# A minibinder interface with the sulfurtransferase Tum1

The target was Tum1, a probable 3-mercaptopyruvate sulfurtransferase from Schizosaccharomyces pombe: MFSVGKKISFILPIKGVLQKLKDNAQKTVLLDATWYLPTDTKNGKKEYLESRLPGAQYFDIDEAKDHKNPLPHMLPPADEFASYVGKLGIDRNTNVIIYDRKGFFSSPRVFWTFKVFGHEHVFLFPNAFNAWKTEGLELETGEPRTPKPVVYEGAKLNKDLVASFDDIVKVIESPDAAGVHIVDARAHERFLGNVPESRPGLASGHIPTSINIPFTETTAAGITAPKPEEDLEKVFSSHGLTDKSVPIITSCGSGVTASVLFAALKECGFKDVRVYDESWSGYGKRANEDSSLLATGP

The starting design was a minibinder of 107 residues: DETEVEVYIIMALMVFYLAAEDLFDGKYDRALSMINWALKYAHRAHELSKKYGHTDLAEAAKRLIEAIEKLLQAIELAMQGDPEKAQRYIEKALELAQRADEIKEKS

In silico complex, binder last:
């Protein structure tokens, strides 16, 4: 039962997923958004080619990007996003349900990407493979399906969901006047500056004024699902995030785990949340060359 | 219990339509595999619906089993090189699946 001003959850349990898959009035596409850190021995596309939820298409975060930008995973131009998802059979009216094999890790990045380009019918299915197995449902194997391409109309970047480097600078130059919280999803030791970054040329530390909420504080059973909403609210309030109207910018290494925080914050009803797409991959290079951009420690 | 029956009916329908796509694309081996999954799900739905006394869902599952059996026959005919006869079976299978879905929607 819907009412004005109440949030409708975009995080679906298996019954909600199955109901949307059955709905004849609106096409639904499952997306496997599995992605692993470059240092991981696993490969998401290889796993997808071996098995997937029935009918799922693969969304490759490393292909659906700005190929002209040397930073990892930067948002593609709107026309390239439209072309990419159109080849997967997705138009503006398609319900998109996104899962990843880790549970709640890379799928929020793809969720955020769809939201950024104005796609409102997008949902997350955490813990998808375990839920599927528990219901006794089979996985699809063999050669993936070739979807019929469609035209995706009206993709346009929504700047209200994306933060730029200039946006970050404005916040750190006038933190009280800006009234914006910068939230870093990285592991605590990276935030503190106690460990070197894996990529050369990046400073160790964090954005001045930012607070650290490692994304794993928002997940349950490792990273298989988000915590329940009431527990998420406790996590955020313990870090001083209680006013749902205050703007928040999330950051991490490359924008993937910052999107986990984006999804968790939106689930809790935070109204103004943006992801800093460059994250540390871009910022850390600048902070290495300009110490006024760098903070270390608590 | 009613949720469990509905899960199997929905999966059987989804996999039935995926099998139909494979048939149209000439991917007969996967079409056969998918239609056999659909049959297992539909039979499970039928068994559970009868066990729990859900008369409308039992009828939906029964109609879905009929649709699945018709599509299986269509796949076999297409593999034998008889596309005109396969087409008639496809049409009947799709009609039966639509009826099953309509019955499920009312329940």
């Amino acid at each position: 039962m819907f009412s004005v001003g109440k949030k409708i959850s975009f995080i679906l349990p298996i019954k909600g997923v199955l109901q949307k898959l059955k709905d004849n009035a609106q096409k639904t596409v499952l997306l496997d958004a599995t992605w692993y850190l470059p240092t991981d021995t696993k490969n998401g596309k290889k796993e997808y080619l071996e098995s997937r939820l029935p009918g799922a298409q693969y969304f490759d975060i490393d292909e659906a990007k700005d190929h002209k930008n040397p930073l990892p995973h930067m948002l593609p131009p709107a026309d390239e996003f439209a072309s990419y998802v159109g080849k997967l059979g997705i138009d503006r009216n398609t319900n998109v349900i996104i899962y990843d094999r880790k549970g709640f890790f890379s799928s929020p990045r793809v969720f955020w990407t769809f939201k950024v380009f104005g796609h409102e019918h997008v949902f997350l299915f955490p813990n998808a493979f375990n839920a599927w197995k528990t219901e006794g449902l089979e996985l699809e194997t063999g050669e993936p399906r070739t979807p019929k391409p469609v035209v995706y109309e009206g993709a346009k970047l929504n700047k209200d969901l994306v933060a730029s480097f200039d946006d970050i600078v404005k916040v750190i130059e006038s933190p009280d006047a800006a009234g914006v919280h910068i939230v870093d999803a990285r592991a605590h030791e990276r935030f503190l500056g106690n460990v070197p970054e894996s990529r050369p040329g990046l400073a160790s530390g964090h954005i001045p004024t930012s607070i650290n909420i490692p994304f794993t504080e928002t997940t349950a059973a490792g990273i298989t699902a988000p915590k329940p909403e009431e527990d998420l609210e406790k996590v955020f309030s313990s870090h001083g995030l209680t006013d749902k109207s205050v703007p928040i910018i999330t950051s991490c290494g490359s924008g993937v785990t910052a999107s986990v925080l984006f999804a968790a914050l939106k689930e809790c009803g935070f109204k103004d949340v943006r992801v800093y797409d460059e994250s540390w991959s871009g910022y850390g290079k600048r902070a290495n060359e300009d110490s006024s951009l760098l903070a270390t420690g608590p | 219990d009613e949720t469990e029956v509905e899960v199997y009916i929905i999966m059987a329908l989804m996999v039935f339509y995926l099998a139909a796509e494979d048939l149209f694309d000439g991917k007969y081996d996967r079409a056969l595999s998918m239609i056999n999954w659909a049959l297992k799900y539909a039979h499970r739905a039928h068994e559970l619906s009868k066990k729990y006394g859900h008369t409308d869902l039992a009828e939906a599952a029964k109609r879905l089993i009929e649709a699945i059996e018709k599509l299986l026959q269509a796949i076999e005919l297409a593999m034998q090189g008889d596309p005109e006869k396969a087409q008639r079976y496809i049409e009947k299978a799709l009609e039966l699946a639509q009826r099953a879905d309509e019955i499920k929607e009312k329940s």

The site combined a nonpolar patch, formed by target L18, L21, P54, W132 and L137, with a charged border. Binder helix 1 lay across the patch, helix 2 ran along the target loop from L137 to R145, and helix 4 met target K22.

Every structure and effect described here came from computational prediction, and none was measured. Each variant carried one edit and was compared with the working design, the best sequence up to that point.

## The charged border

The first variant changed E to Y at position 21 of binder helix 1, where the glutamate had only grazed target R145. In the model, this edit appeared to leave binding unaffected, and it was not kept. The tyrosine rested against R145, and binder Y17 gained a hydrogen bond to target N24, but binder V7 and Y8 lost contacts. These gains and losses may have cancelled.

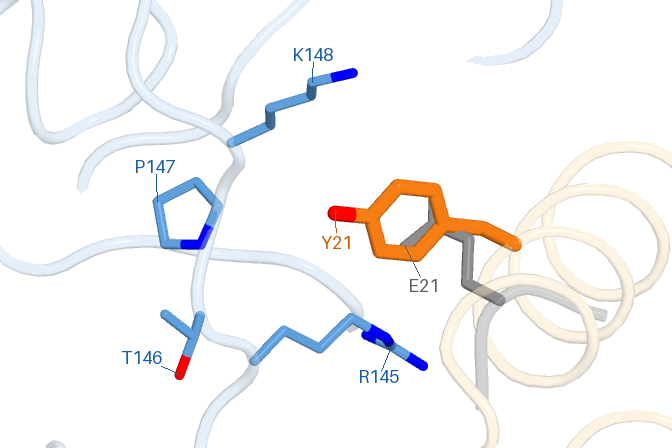
E to Y at binder position 21, near target R145 and K148, with the old side chain in gray, the new one in orange and target residues in blue. Dashes in these pictures mark polar contacts in a single prediction; only those that persist from model to model count as bonds in the text.

On helix 4, an edit of K to D at position 104 replaced a lysine that lay against target K22. Predicted binding improved, and this variant became the working design. The aspartate formed a salt bridge with K22, while binder E105 lost its own bridge to that residue. Since one bridge replaced another, the benefit probably came from removing the repulsion between two lysines.

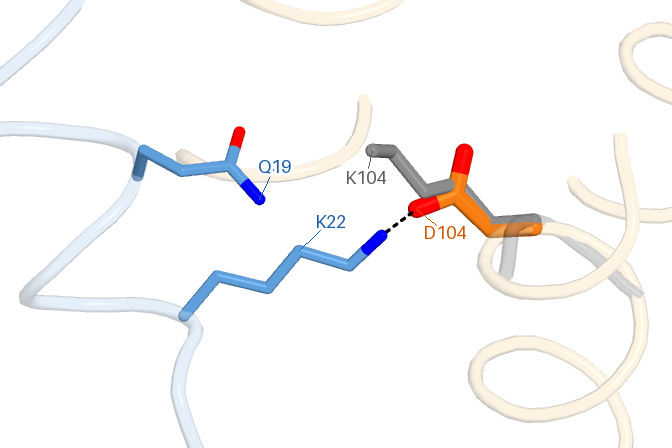
K to D at binder position 104, with target Q19 and K22.

Consider R to Y at position 30, on helix 2. The arginine sat near the like charges of target R52 and R145, but it also packed against R145, formed a salt bridge with E140 and donated a hydrogen bond to the E143 backbone. The edit made predicted binding far worse, and arginine stayed. The variant could not be placed reliably on the target, so its contacts were unknown. A plausible reading was that the arginine anchored helix 2 to the loop in a way that a neutral ring could not.

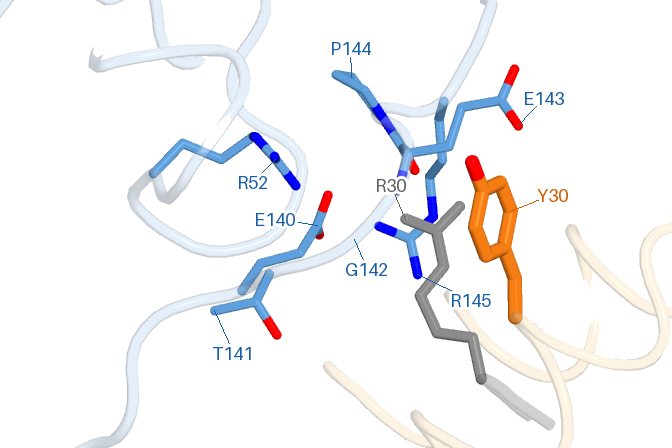
R to Y at binder position 30, with target R52 and the loop from E140 to R145.

## The central patch and the neighboring loop

An edit of M to R at position 14 replaced a methionine that touched target L21, P54 and W132. The prediction, in short, was little change, and the working design stood. Arginine kept the L21 contact and formed a hydrogen bond to the P54 backbone, while binder R30 lost its bridge to target E140. The new bond may have just offset the cost of placing a charge in nonpolar surroundings.

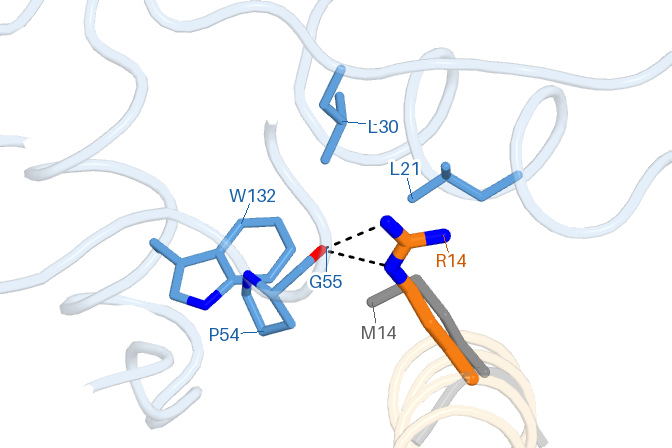
M to R at binder position 14, with target L21, L30, P54, G55 and W132.

The next variant changed D to W at position 22, where the aspartate formed a salt bridge with target R145. It was expected to bind about as well as the working design and was set aside. The tryptophan lay against target P144 and R145, suggesting that packing could stand in for charge pairing at this edge.

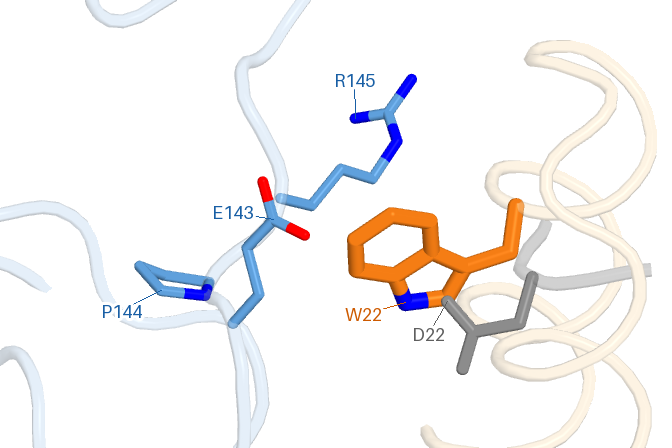
D to W at binder position 22, with target E143, P144 and R145.

An edit of S to Q at position 33 altered a helix 2 residue that had no consistent contact with the target. Had it been adopted, the target would have been held about equally tightly, according to the model; serine was retained. Glutamine found no steady partner either, which probably explained the result, although contacts shifted elsewhere.

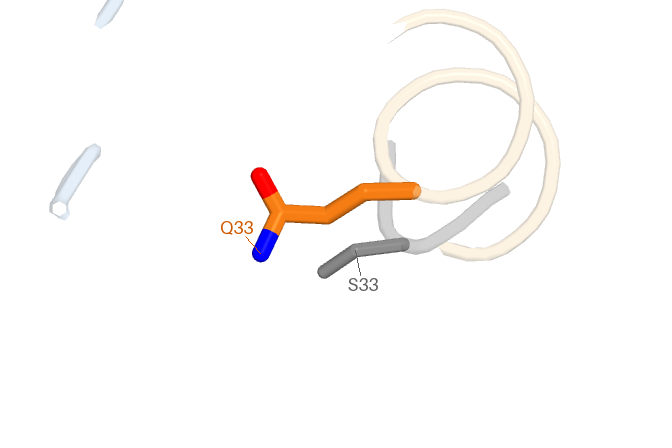
S to Q at binder position 33, with no target residue near enough to be drawn.

Another variant changed M to W at position 14, again replacing the methionine beside target L21, P54 and W132. As modeled, it appeared to enhance binding, and it was carried forward with D104. Tryptophan packed against L21 and donated a hydrogen bond to the P54 backbone. Arginine had bonded to the same backbone without benefit, so the advantage may have lain in presenting the donor on a large, uncharged ring suited to the nonpolar patch.

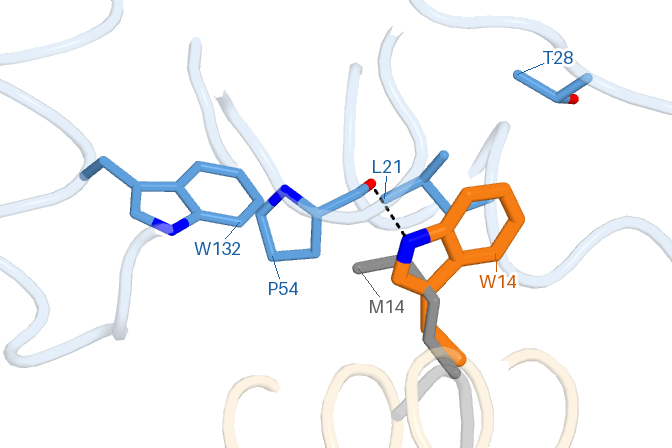
M to W at binder position 14, with target L21, T28, P54 and W132.

One turn along binder helix 1, an edit of L to E at position 18 replaced a leucine that touched target P54, G55 and R145. Computed binding deteriorated, and leucine was kept. The binder adopted a different pose, in which the glutamate paired with R145 and contacted target K148, including a hydrogen bond to its backbone. These polar contacts apparently could not make up for the lost packing over P54 and G55.

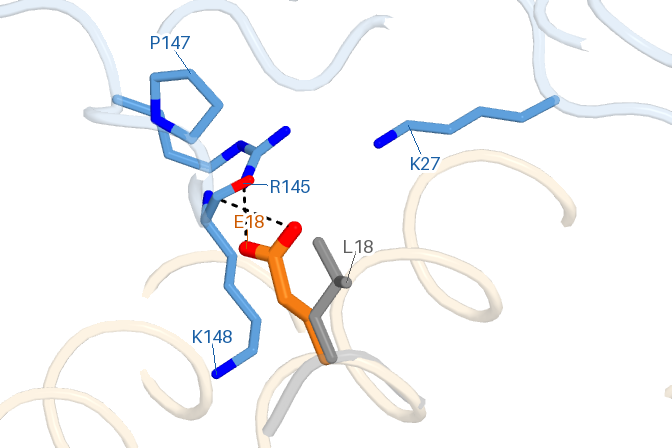
L to E at binder position 18, with the old binder laid onto the new pose near target K27, R145, P147 and K148.

Consider next W to M at position 37, on helix 2, where the tryptophan spread over target E138, L139 and E140. This edit made predicted binding far better and joined W14 and D104 in the working design. Methionine touched only E138, but on helix 1, binder Y8 now packed against target L137 and binder V15 against target P54. The slimmer, more flexible side chain may have let the binder settle more closely, although the contacts alone did not explain the size of the gain.

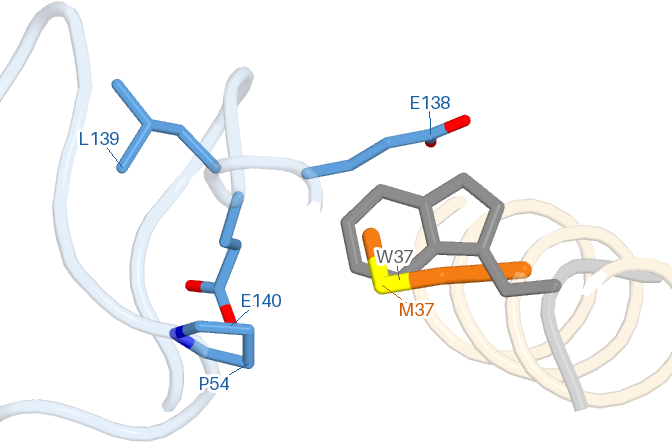
W to M at binder position 37, with target P54, E138, L139 and E140.

An edit of W to F at position 14 replaced the tryptophan, which by then touched target L21 and T28 and bonded to the P54 backbone. The computed verdict was worse binding, so tryptophan remained. Phenylalanine packed against L21 and P54, but it lost T28 and had no side-chain donor for the hydrogen bond. Together with methionine and arginine, it suggested that this position favored a broad ring and a donor in the same side chain.

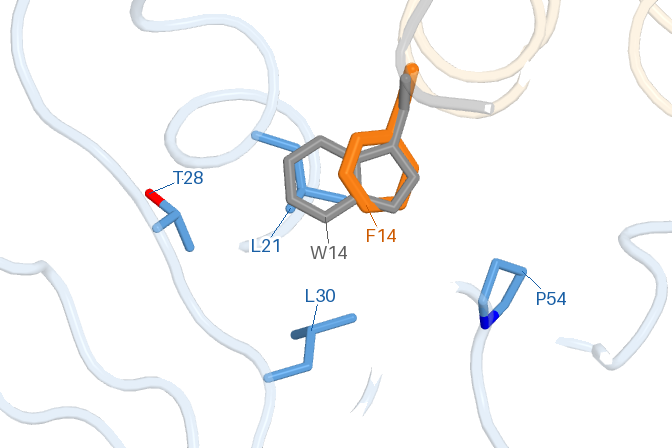
W to F at binder position 14, with target L21, T28, L30 and P54.

## The target's helices

Near the start of helix 1, an edit of V to N at position 7 replaced a valine lying against target L18 and L137. The variant was predicted to bind about as well as the working design, which kept valine. Asparagine still touched target L18 and exchanged the L137 contact for a hydrogen bond to target E135, apparently an even trade.

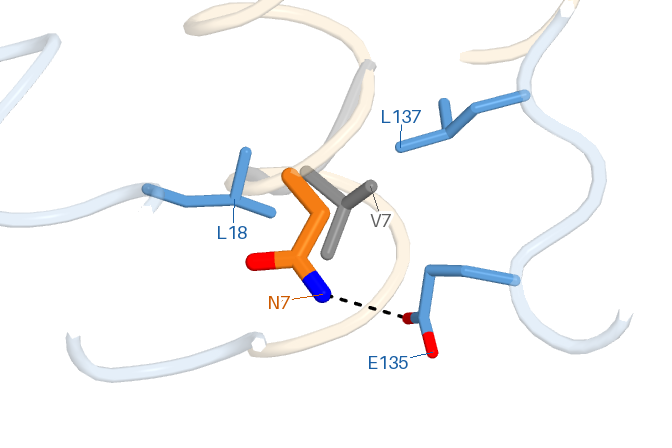
V to N at binder position 7, with target L18, E135 and L137.

On helix 4, an edit of E to Q at position 105 neutralized a glutamate that now only brushed target K22. With this edit, the target was expected to be held about as tightly as before, and it was not adopted. Glutamine rested against K22. The lost charge probably mattered little because binder D104 already supplied a partner for that lysine.

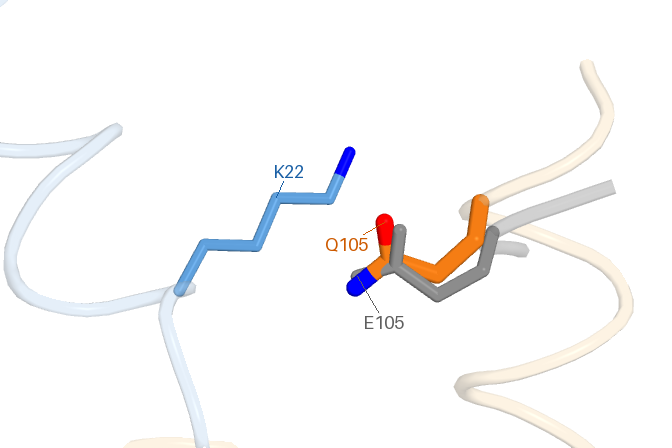
E to Q at binder position 105, with target K22.

## The surface around target R145

A further variant changed L to D at position 18 of the binder, where leucine covered target P54 and G55. In the model it appeared to impair binding, and leucine again stayed. Aspartate formed a salt bridge with target R145 but also came near the like charge of target E140. Both acids had thus gained a bridge and still fared worse, pointing to the loss of nonpolar packing as the likely shared cause.

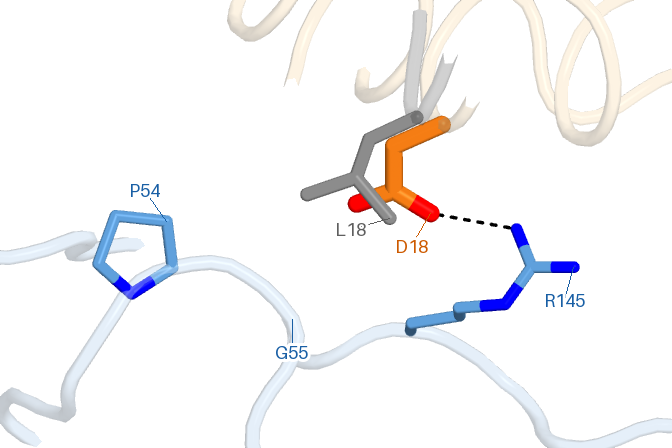
L to D at binder position 18, with target P54, G55 and R145.

The edit of D to W at position 22 was then repeated with W14 and M37 in place, a setting in which the aspartate scarcely reached target R145. Predicted binding remained comparable, and the working design was unchanged. Tryptophan lay along target E143, P144 and R145, while binder V15 lost its contact with target P54 and binder R30 its packing against R145. Added contact at the edge may simply have displaced contact elsewhere.

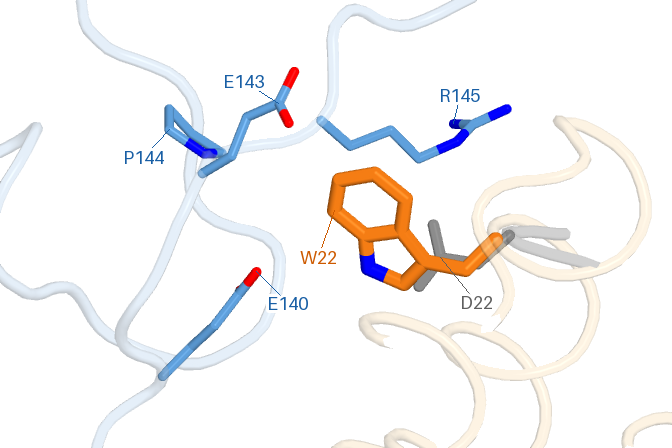
D to W at binder position 22, with target E140, E143, P144 and R145.

## The whole interface

The best design combined K to D at position 104, M to W at position 14 and W to M at position 37. It was predicted to bind far better than the starting design, and its interface was modeled with confidence.

Its sequence was: DETEVEVYIIMALWVFYLAAEDLFDGKYDRALSMINMALKYAHRAHELSKKYGHTDLAEAAKRLIEAIEKLLQAIELAMQGDPEKAQRYIEKALELAQRADEIDEKS

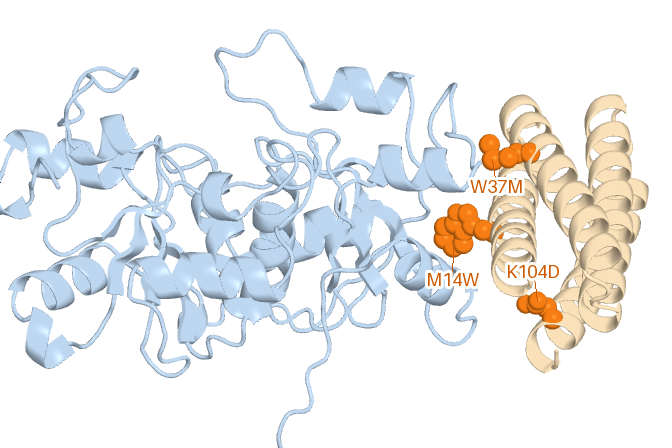
The final complex, with the target in pale blue, the binder in pale orange and the side chains that differ from the start as orange spheres.

The predictions favored a largely nonpolar face on helix 1, with binder V7, Y8, I10, M11, W14, V15 and L18 covering the central patch. Of these, only positions 7, 14 and 18 were varied. Position 14 did best with tryptophan, which offered both packing and a hydrogen bond to the target backbone, and position 18 did best with leucine. Along the target loop, the model preferred arginine at binder position 30 and methionine at 37. Opposite target K22, it preferred an acid at position 104.

The choices to avoid, by the same predictions, were an acid at binder position 18, tyrosine at 30, bulky tryptophan at 37 and lysine at 104. Positions 7, 21, 22, 33 and 105 tolerated the edits tried but gained nothing from them. Overall, predicted binding was best when uncharged side chains covered the patch and charged ones met complementary partners around its border.